A lone tryptophan, flanked by two aspartates, marks the site on this target, a PTS EIIB type-3 domain-containing protein from the Terrabacteria group. The site also takes in a pair of helical lysines and the acidic end of the chain.

Target sequence: MKKILIVCSGGMSSAIVEKALKTEADKKGVELEASAVGSPQAQDAIENNDWDMILVAPQVRNRFDTFKGYADKKGITIENIPPRDYSPLGGPHLLKLIEES

Starting nanobody (VHH): QVQLVETGGGLVQPGGSLRLSCTASGFTSSIFYMRWVRQAPGKGLEWLSGILIETGETTYADSVKGRFTISRDNAKNTLYLQMNSLQPDDTAVYFCAARVQEYDPRRGKYRQYDYWGQGTQVTVSS

Co-folded model of the target and the binder:
């Protein structure tokens, strides 16, 4: 089972994207666990947990290099979410990104 | 065949110490990160500590800083976890895990793979 962290600006869009990903994973029988945190909580979440992959929402991509610094110390793969995939319909493409990394 | 084997678990009294070992064998690709993760009865997985193989840099969860020390013997290809000041809530199965970059010819690129040991039981009880 893969554990995925989504780093976001917060609010309903992150919950919608997280749900879209979990729905697609369930549909395809892929075991994953997805969680979302806001940018201010990202350091603690990355440093104190075992993530398989971190996905960075478009709204906070200006901090990607900072998050990558935390992730690299723990060998965690980190990627930006393309803006077109950060939507209720982005589940399939996000899942493909996760499975292919 | 790729294998991680944990040893060193057992029964210990509160305040005691144990050293866990994890021996890696059969890896033909580069391991770049190893870590210890535990699972207490009825609970999820809890990451404890990790080490980057190239740099030797170590990281620790806040819950174990100062009590646990991760280390690696490159000559023996063995990862260690020294656990001191053990308490009953440290009772868990302790797993070793390794992250590897391997070439995936189907995709024409390197991909991250994760390998896990079987775990070793640590019980802290009077």
């Amino acid at each position: 089972m893969k554990k995925i962290l989504i780093v976001c600006s917060g609010g309903m869009s992150s919950a919608i994207v997280e749900k879209a990903l979990k729905t697609e994973a369930d549909k395809k029988g892929v075991e994953l666990e997805a969680s979302a945190v806001g940018s201010p909580q990202a350091q603690d979440a990355i440093e104190n947990n075992d993530w398989d992959m971190i996905l960075v929402a478009p709204q906070v991509r200006n901090r990607f290099d900072t998050f990558k610094g935390y992730a690299d110390k723990k060998g965690i793969t980190i990627e930006n979410i393309p803006p077109r995939d950060y939507s209720p319909l982005g589940g399939p493409h996000l899942l493909k990104l996760i499975e292919e990394s | 065949q790729v294998q991680l084997v944990e040893t060193g678990g057992g029964l210990v009294q509160p305040g005691g110490s144990l050293r866990l070992s994890c021996t890696a064998s059969g890896f033909t690709s580069s391991i770049f990160y190893m870590r210890w993760v535990r699972q207490a009865p009825g609970k999820g997985l809890e990451w404890l500590s990790g080490i980057l193989i190239e740099t030797g840099e170590t990281t620790y969860a806040d819950s174990v800083k100062g009590r646990f020390t991760i280390s690696r013997d490159n000559a023996k290809n063995t990862l260690y976890l020294q656990m001191n000041s053990l308490q009953p809530d440290d009772t868990a199965v302790y797993f070793c895990a390794a992250r590897v970059q391997e070439y995936d010819p189907r995709r024409g690129k390197y991909r991250q793979y994760d390998y896990w040991g079987q775990g070793t039981q640590v019980t802290v009880s009077s």

All structures and binding effects here are computational predictions that only experiments could confirm. Each step compares a variant with the template, the best design so far. Numbering runs sequentially along each chain, and CDR1 to CDR3 are the nanobody's variable loops.

## Step 1: Positions 52 and 54

Problem: With asparagine in place of Leu52 and alanine in place of Glu54, is predicted binding better, worse, or the same as the template's?

Solution: Worse. In the binder's CDR2, Leu52 rests against target Lys73, while Glu54 has no steady partner. The variant cannot be placed reliably on the target, and this pair alone does not show which substitution is responsible. The template stays.

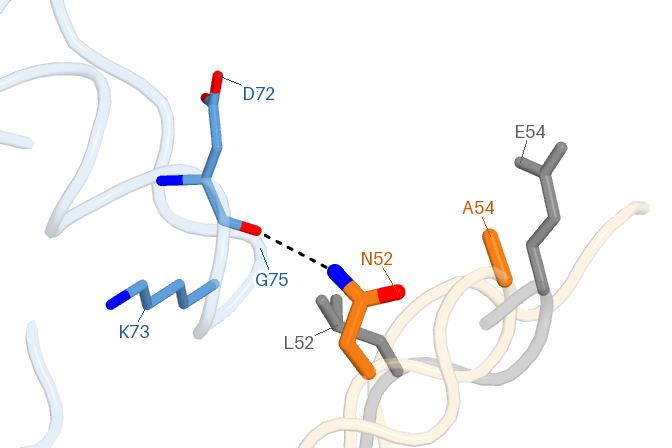
Asparagine in place of Leu52 and alanine in place of Glu54, with old side chains gray, new ones orange, and target Asp72, Lys73 and Gly75 blue. Only one of the repeated predictions is pictured each time, with dashes for its possible hydrogen bonds; a bond that most other predictions lack is treated as absent in the text.

## Step 2: Position 52

Problem: Does asparagine in place of Leu52, by itself, help or hurt predicted binding?

Solution: It hurts badly, and again no dependable pose emerges. Leucine probably covers the hydrocarbon stem of target Lys73, a job that suits a small polar amide poorly. The binder keeps Leu52.

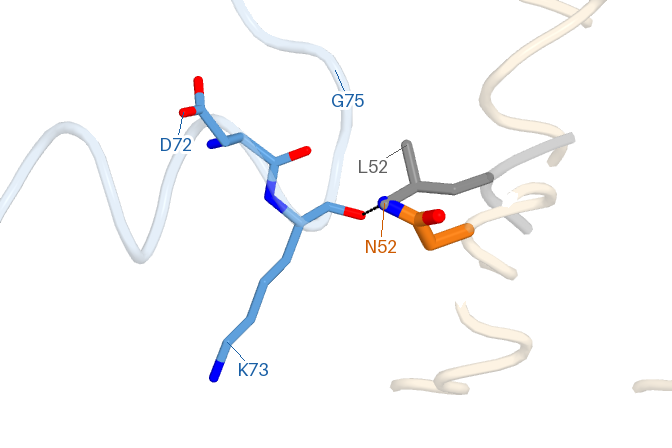
Asparagine in place of Leu52, beside target Asp72, Lys73 and Gly75.

## Step 3: Positions 102 and 107

Problem: Is modelled binding better with arginine in place of Glu102 and tyrosine in place of Arg107, or not?

Solution: Better, yes. In CDR3, Arg107 only grazes target Glu100, whereas tyrosine lies against it. Binder position 102 makes no steady contact either way, though losing a negative charge may suit this acidic site. Either substitution could contribute, and both enter the template.

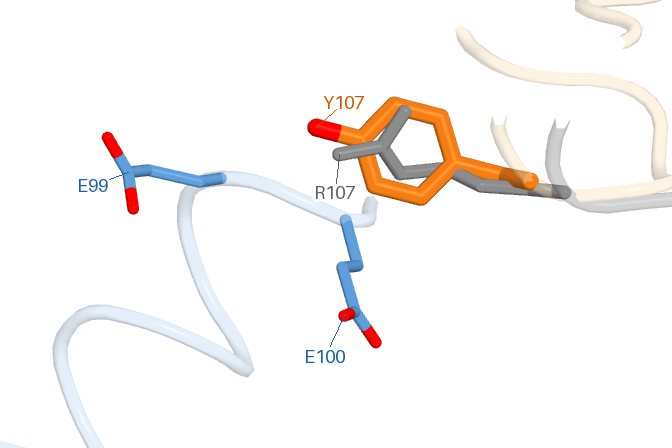
Tyrosine in place of Arg107, near target Glu99 and Glu100.

## Step 4: Positions 107 and 112

Problem: Is predicted binding preserved with asparagine in place of Tyr107 and tyrosine in place of Gln112?

Solution: No, it is greatly reduced. The template's Tyr107 leans on target Glu100, and its Gln112 hydrogen-bonds to target Thr77. Lost packing or crowding by the new ring could be responsible, but the variant's pose is too uncertain to tell. Neither substitution is kept.

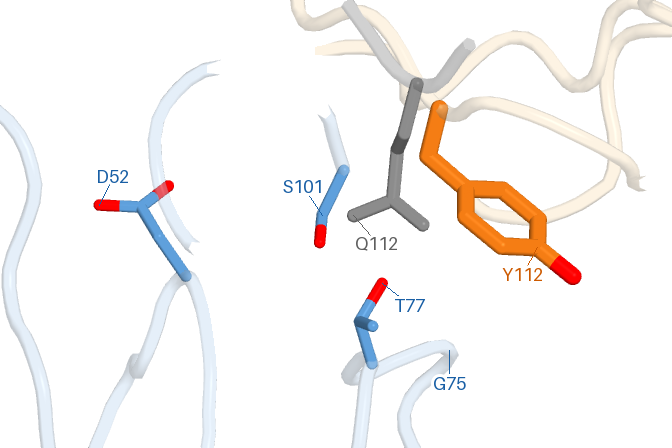
Tyrosine in place of Gln112, with target Asp52, Gly75, Thr77 and Ser101.

## Step 5: Position 111

Problem: With aspartate in place of Arg111, is computed binding better, worse, or the same?

Solution: Far worse, with no reliable pose. In CDR3, Arg111 sits near the like charge of target Lys2, but also hydrogen-bonds to the backbone of target Glu99. Aspartate cannot donate that bond and may be repelled by the nearby glutamates. Arginine stays.

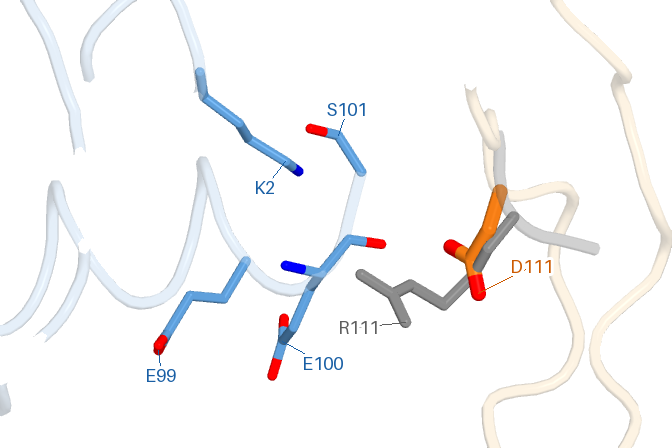
Aspartate in place of Arg111, among target Lys2, Glu99, Glu100 and Ser101.

## Step 6: Position 35

Problem: Does lysine in place of Arg35 help or hurt modelled binding?

Solution: It hurts greatly. Either side chain at this CDR1 position forms a salt bridge with target Asp50, and lysine also packs against it. However, the binder's framework residue Trp47 loses contact with target Asn49. Arginine's broad, flat tip may hold a geometry that charge alone cannot, and it remains in the template.

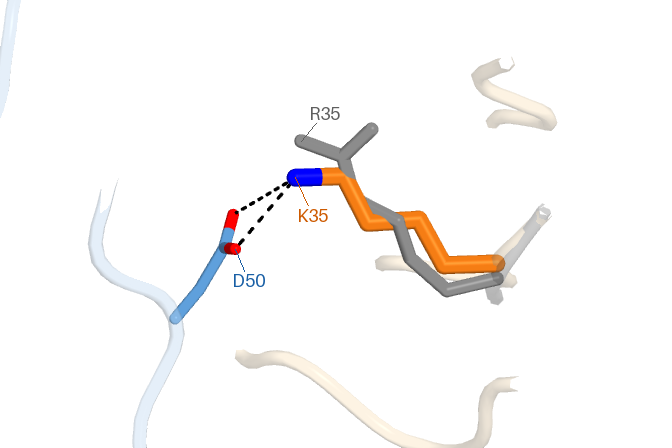
Lysine in place of Arg35, beside target Asp50.

## Step 7: Position 52

Problem: Is predicted binding better with methionine in place of Leu52, or not?

Solution: Not better; about unchanged. Methionine keeps leucine's contact with target Lys73 and also reaches target Lys74 and Gly75. A flexible hydrophobic chain seems an adequate replacement, but touching more residues brings no clear gain. Leucine stays.

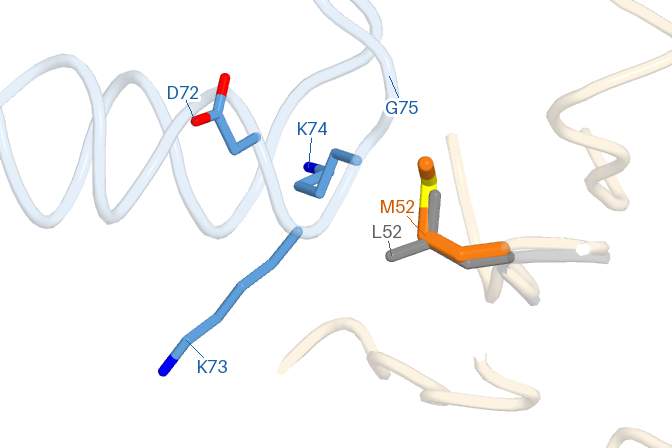
Methionine in place of Leu52, alongside target Asp72, Lys73, Lys74 and Gly75.

## Step 8: Positions 33 and 99

Problem: Is computed binding preserved with phenylalanine in place of Tyr33 and glutamine in place of Arg99?

Solution: No, it falls sharply. CDR1's Tyr33 rests on target Lys74 and Gly75. CDR3's Arg99 forms salt bridges with target Asp50 and Asp52 and hydrogen-bonds to the target backbone at Trp51 and Gly75. The variant gives up a hydroxyl and a charge together, so blame cannot be divided. It has no trustworthy pose and is dropped.

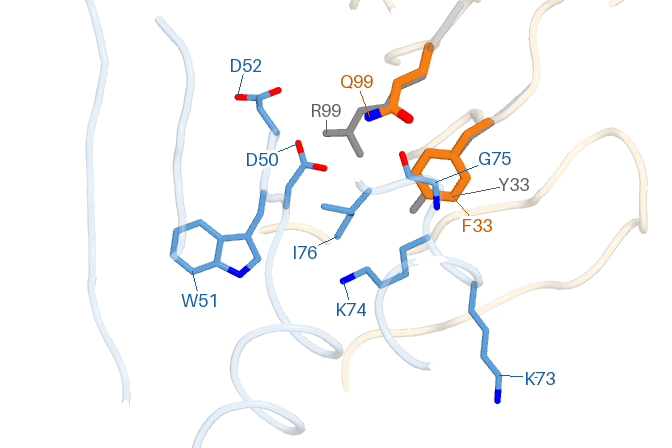
Glutamine in place of Arg99 and phenylalanine in place of Tyr33, overlaid on the template's pose near target Asp50, Asp52, Lys74 and Gly75.

## Step 9: Positions 52 and 107

Problem: With tryptophan in place of Leu52 and histidine in place of Tyr107, is predicted binding better, worse, or the same?

Solution: Far worse. The template's leucine meets target Lys73 and its tyrosine meets target Glu100, but the variant's contacts are uncertain. Tryptophan may be too bulky, or histidine may pack less well. Neither is carried forward.

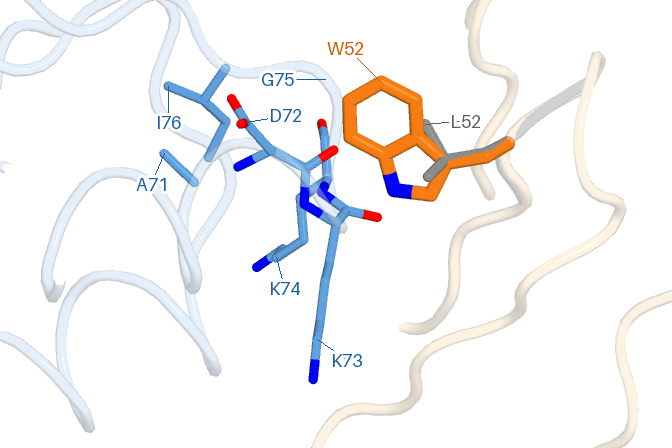
Tryptophan in place of Leu52, overlaid on the template's pose beside target Ala71 through Ile76.

## Step 10: Position 109

Problem: Does histidine in place of Lys109 help or hurt computed binding?

Solution: It hurts. This CDR3 lysine only brushes target Glu100, while histidine packs against it. Histidine is mostly uncharged at neutral pH, so attraction to the glutamate plausibly matters more than closer packing. Lysine stays.

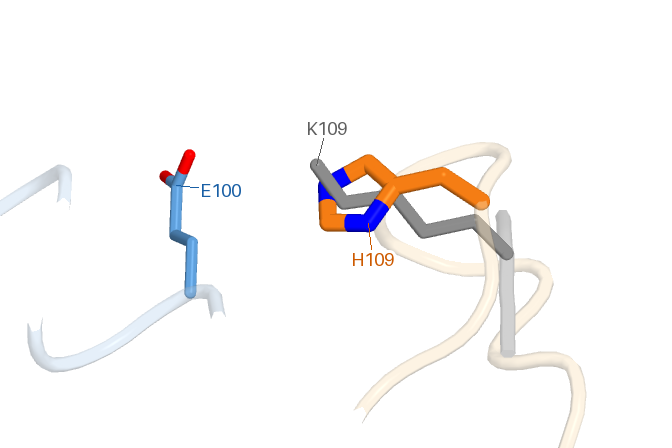
Histidine in place of Lys109, next to target Glu100.

## Step 11: Positions 100 and 101

Problem: Is modelled binding better with alanine in place of the binder's Val100 and arginine in place of its Gln101, or not?

Solution: Better, yes. Neither CDR3 position touches the target steadily, before or after, so contacts do not explain the gain. Altered loop shape or added positive charge might contribute. Both substitutions join the template.

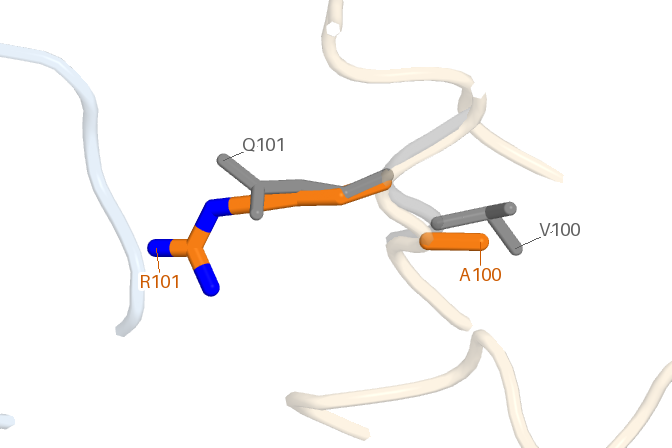
Alanine in place of Val100 and arginine in place of Gln101, with no target residue near enough to draw.

## Step 12: Positions 99 and 111

Problem: Is predicted binding preserved with histidine in place of Arg99 and tyrosine in place of Arg111?

Solution: No, it is much reduced. The template's Arg99 engages target Asp50, Asp52 and nearby backbone, now including target Lys74, while its Arg111 bonds to the backbone of target Glu99. Replacing both may loosen two separate attachments. The variant lacks a credible pose and is set aside.

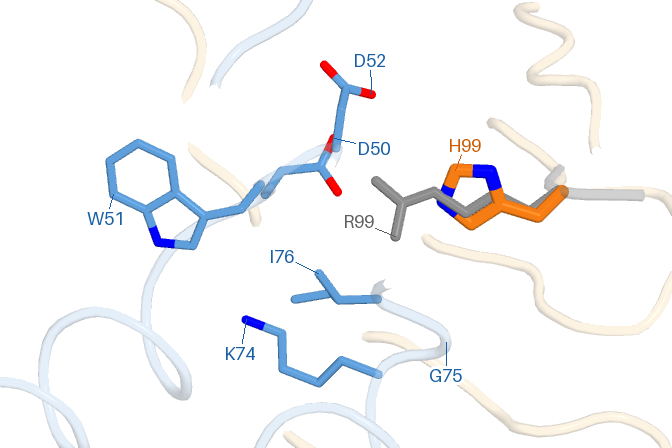
Histidine in place of Arg99, overlaid on the template's pose near target Asp50, Trp51, Asp52 and Gly75.

## Step 13: Positions 107 and 112

Problem: With arginine in place of Tyr107 and isoleucine in place of Gln112, is computed binding better, worse, or the same?

Solution: About the same. Arginine only skims target Glu100, where tyrosine packs. Isoleucine trades glutamine's hydrogen bond to target Thr77 for faint contact with target Thr77 and Ser101. The substitutions could each be neutral, or they could cancel. The template is unchanged.

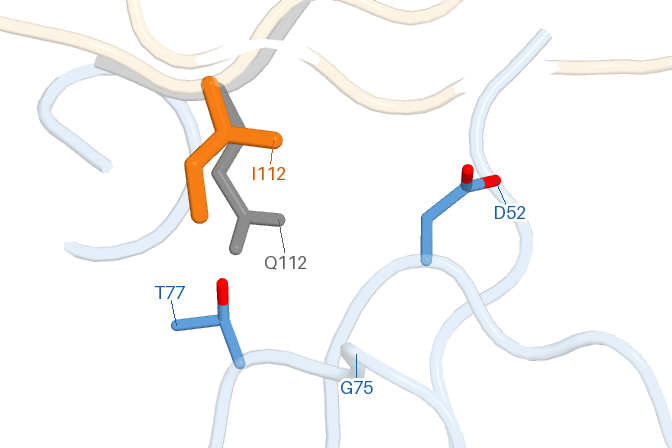
Isoleucine in place of Gln112, near target Asp52, Gly75 and Thr77.

## Step 14: Position 99

Problem: Does histidine in place of Arg99, by itself, help or hurt predicted binding?

Solution: It hurts severely. Histidine hydrogen-bonds to target Asp52 and the backbone of target Gly75, but the salt bridges disappear, along with the backbone bonds to target Trp51 and Lys74. It appears to lack the reach and charge to tie these loops together. Arginine stays.

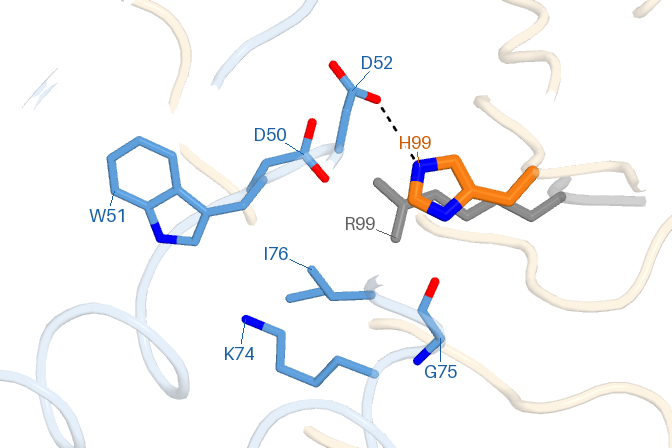
Histidine in place of Arg99, among target Asp50, Trp51, Asp52, Lys74 and Gly75.

## Step 15: Positions 107 and 114

Problem: Is modelled binding better with lysine in place of Tyr107 and tyrosine in place of Asp114, or not?

Solution: No, it is far worse. CDR3's Asp114 lies near the like charge of target Asp52, and tyrosine packs there instead, which looks favorable. Yet lysine loses the contact with target Glu100, and binder Arg111 no longer sits near target Lys2. The loop may shift, though the contacts do not clearly explain so large a loss. Neither substitution is kept.

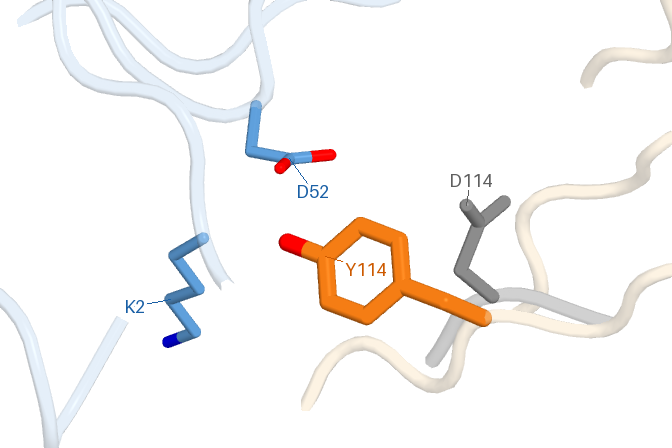
Tyrosine in place of Asp114, with target Lys2 and Asp52.

## Step 16: Position 99

Problem: Is computed binding preserved with tyrosine in place of Arg99?

Solution: No, it drops steeply, leaving no dependable pose. A neutral ring cannot reproduce arginine's salt bridges to target Asp50 and Asp52, and probably cannot match its backbone hydrogen bonds either. The template stands.

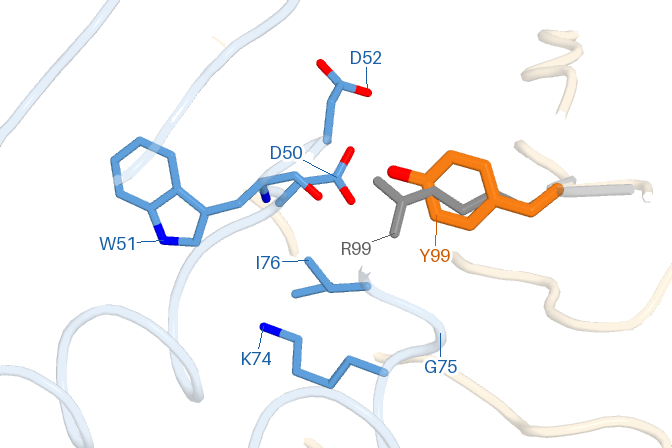
Tyrosine in place of Arg99, overlaid on the template's pose near target Asp50, Trp51, Asp52 and Gly75.

## Step 17: Position 112

Problem: With valine in place of Gln112, is predicted binding better, worse, or the same?

Solution: Better. Valine gives up the hydrogen bond to target Thr77 and only lightly touches target Thr77 and Ser101, so contacts do not account for the gain. A compact, branched side chain may steady CDR3 or cost less to remove from water. Valine enters the template.

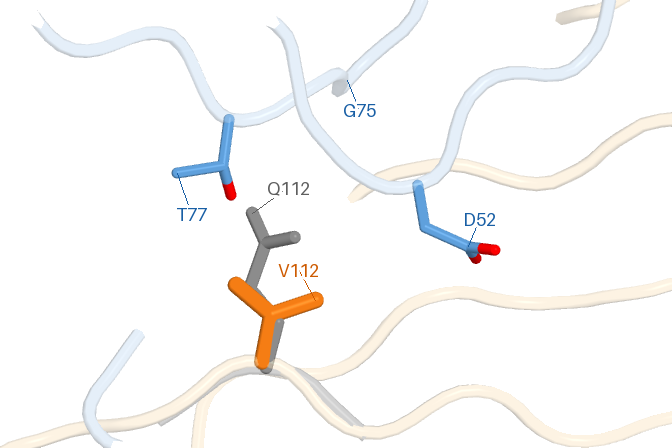
Valine in place of Gln112, near target Asp52, Gly75 and Thr77.

## Step 18: Positions 32 and 52

Problem: Do tryptophan in place of Phe32 and isoleucine in place of Leu52 help or hurt modelled binding?

Solution: They hurt greatly. The CDR1 ring still meets target Gly75, and isoleucine still meets target Lys73, but binder Arg111 loses its packing against target Ser101. Altered side-chain shapes may tilt the binder, though neither substitution is tested alone. Both are dropped.

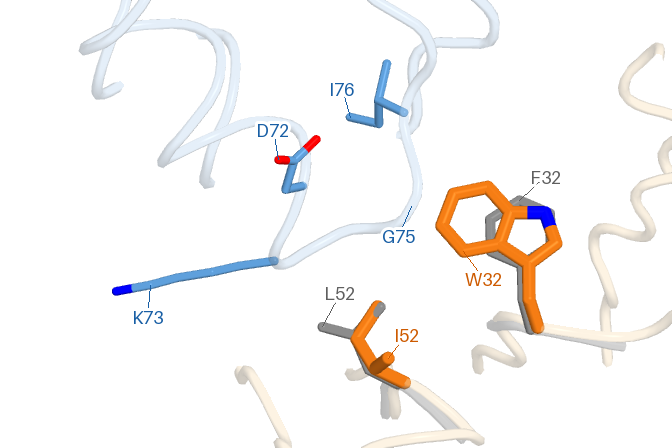
Isoleucine in place of Leu52 and tryptophan in place of Phe32, beside target Asp72, Lys73, Gly75 and Ile76.

## What the predictions favor

The best design is the template from step 17, predicted to bind far better than the start. Its new residues are Ala100, Arg101, Arg102, Tyr107 and Val112, all in CDR3.

Final sequence: QVQLVETGGGLVQPGGSLRLSCTASGFTSSIFYMRWVRQAPGKGLEWLSGILIETGETTYADSVKGRFTISRDNAKNTLYLQMNSLQPDDTAVYFCAARARRYDPRYGKYRVYDYWGQGTQVTVSS

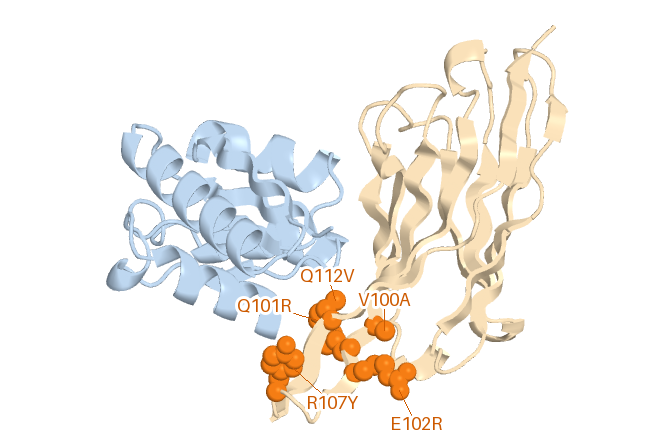
The final complex, with the target pale blue, the binder pale orange and side chains that differ from the start as orange spheres.

The predictions favor arginine at binder positions 35, 99 and 111. The first two pair with target Asp50, and the last two hydrogen-bond to the target's backbone. Binder Lys109, which forms a salt bridge with target Glu100 in the final model, is preferred over histidine.

Around these charges, the binder's Phe32, Tyr33, Trp47 and Leu52 cover the target from Lys73 to Gly75, and its position 52 suits leucine or methionine. In CDR3, valine is favored at 112, while Ala100 with Arg101, and Arg102 with Tyr107, are supported only as pairs.

The models argue against asparagine at binder position 52, an acid at 111, histidine or tyrosine at 99, and even lysine at 35. They also caution against adding bulk merely to gain contacts.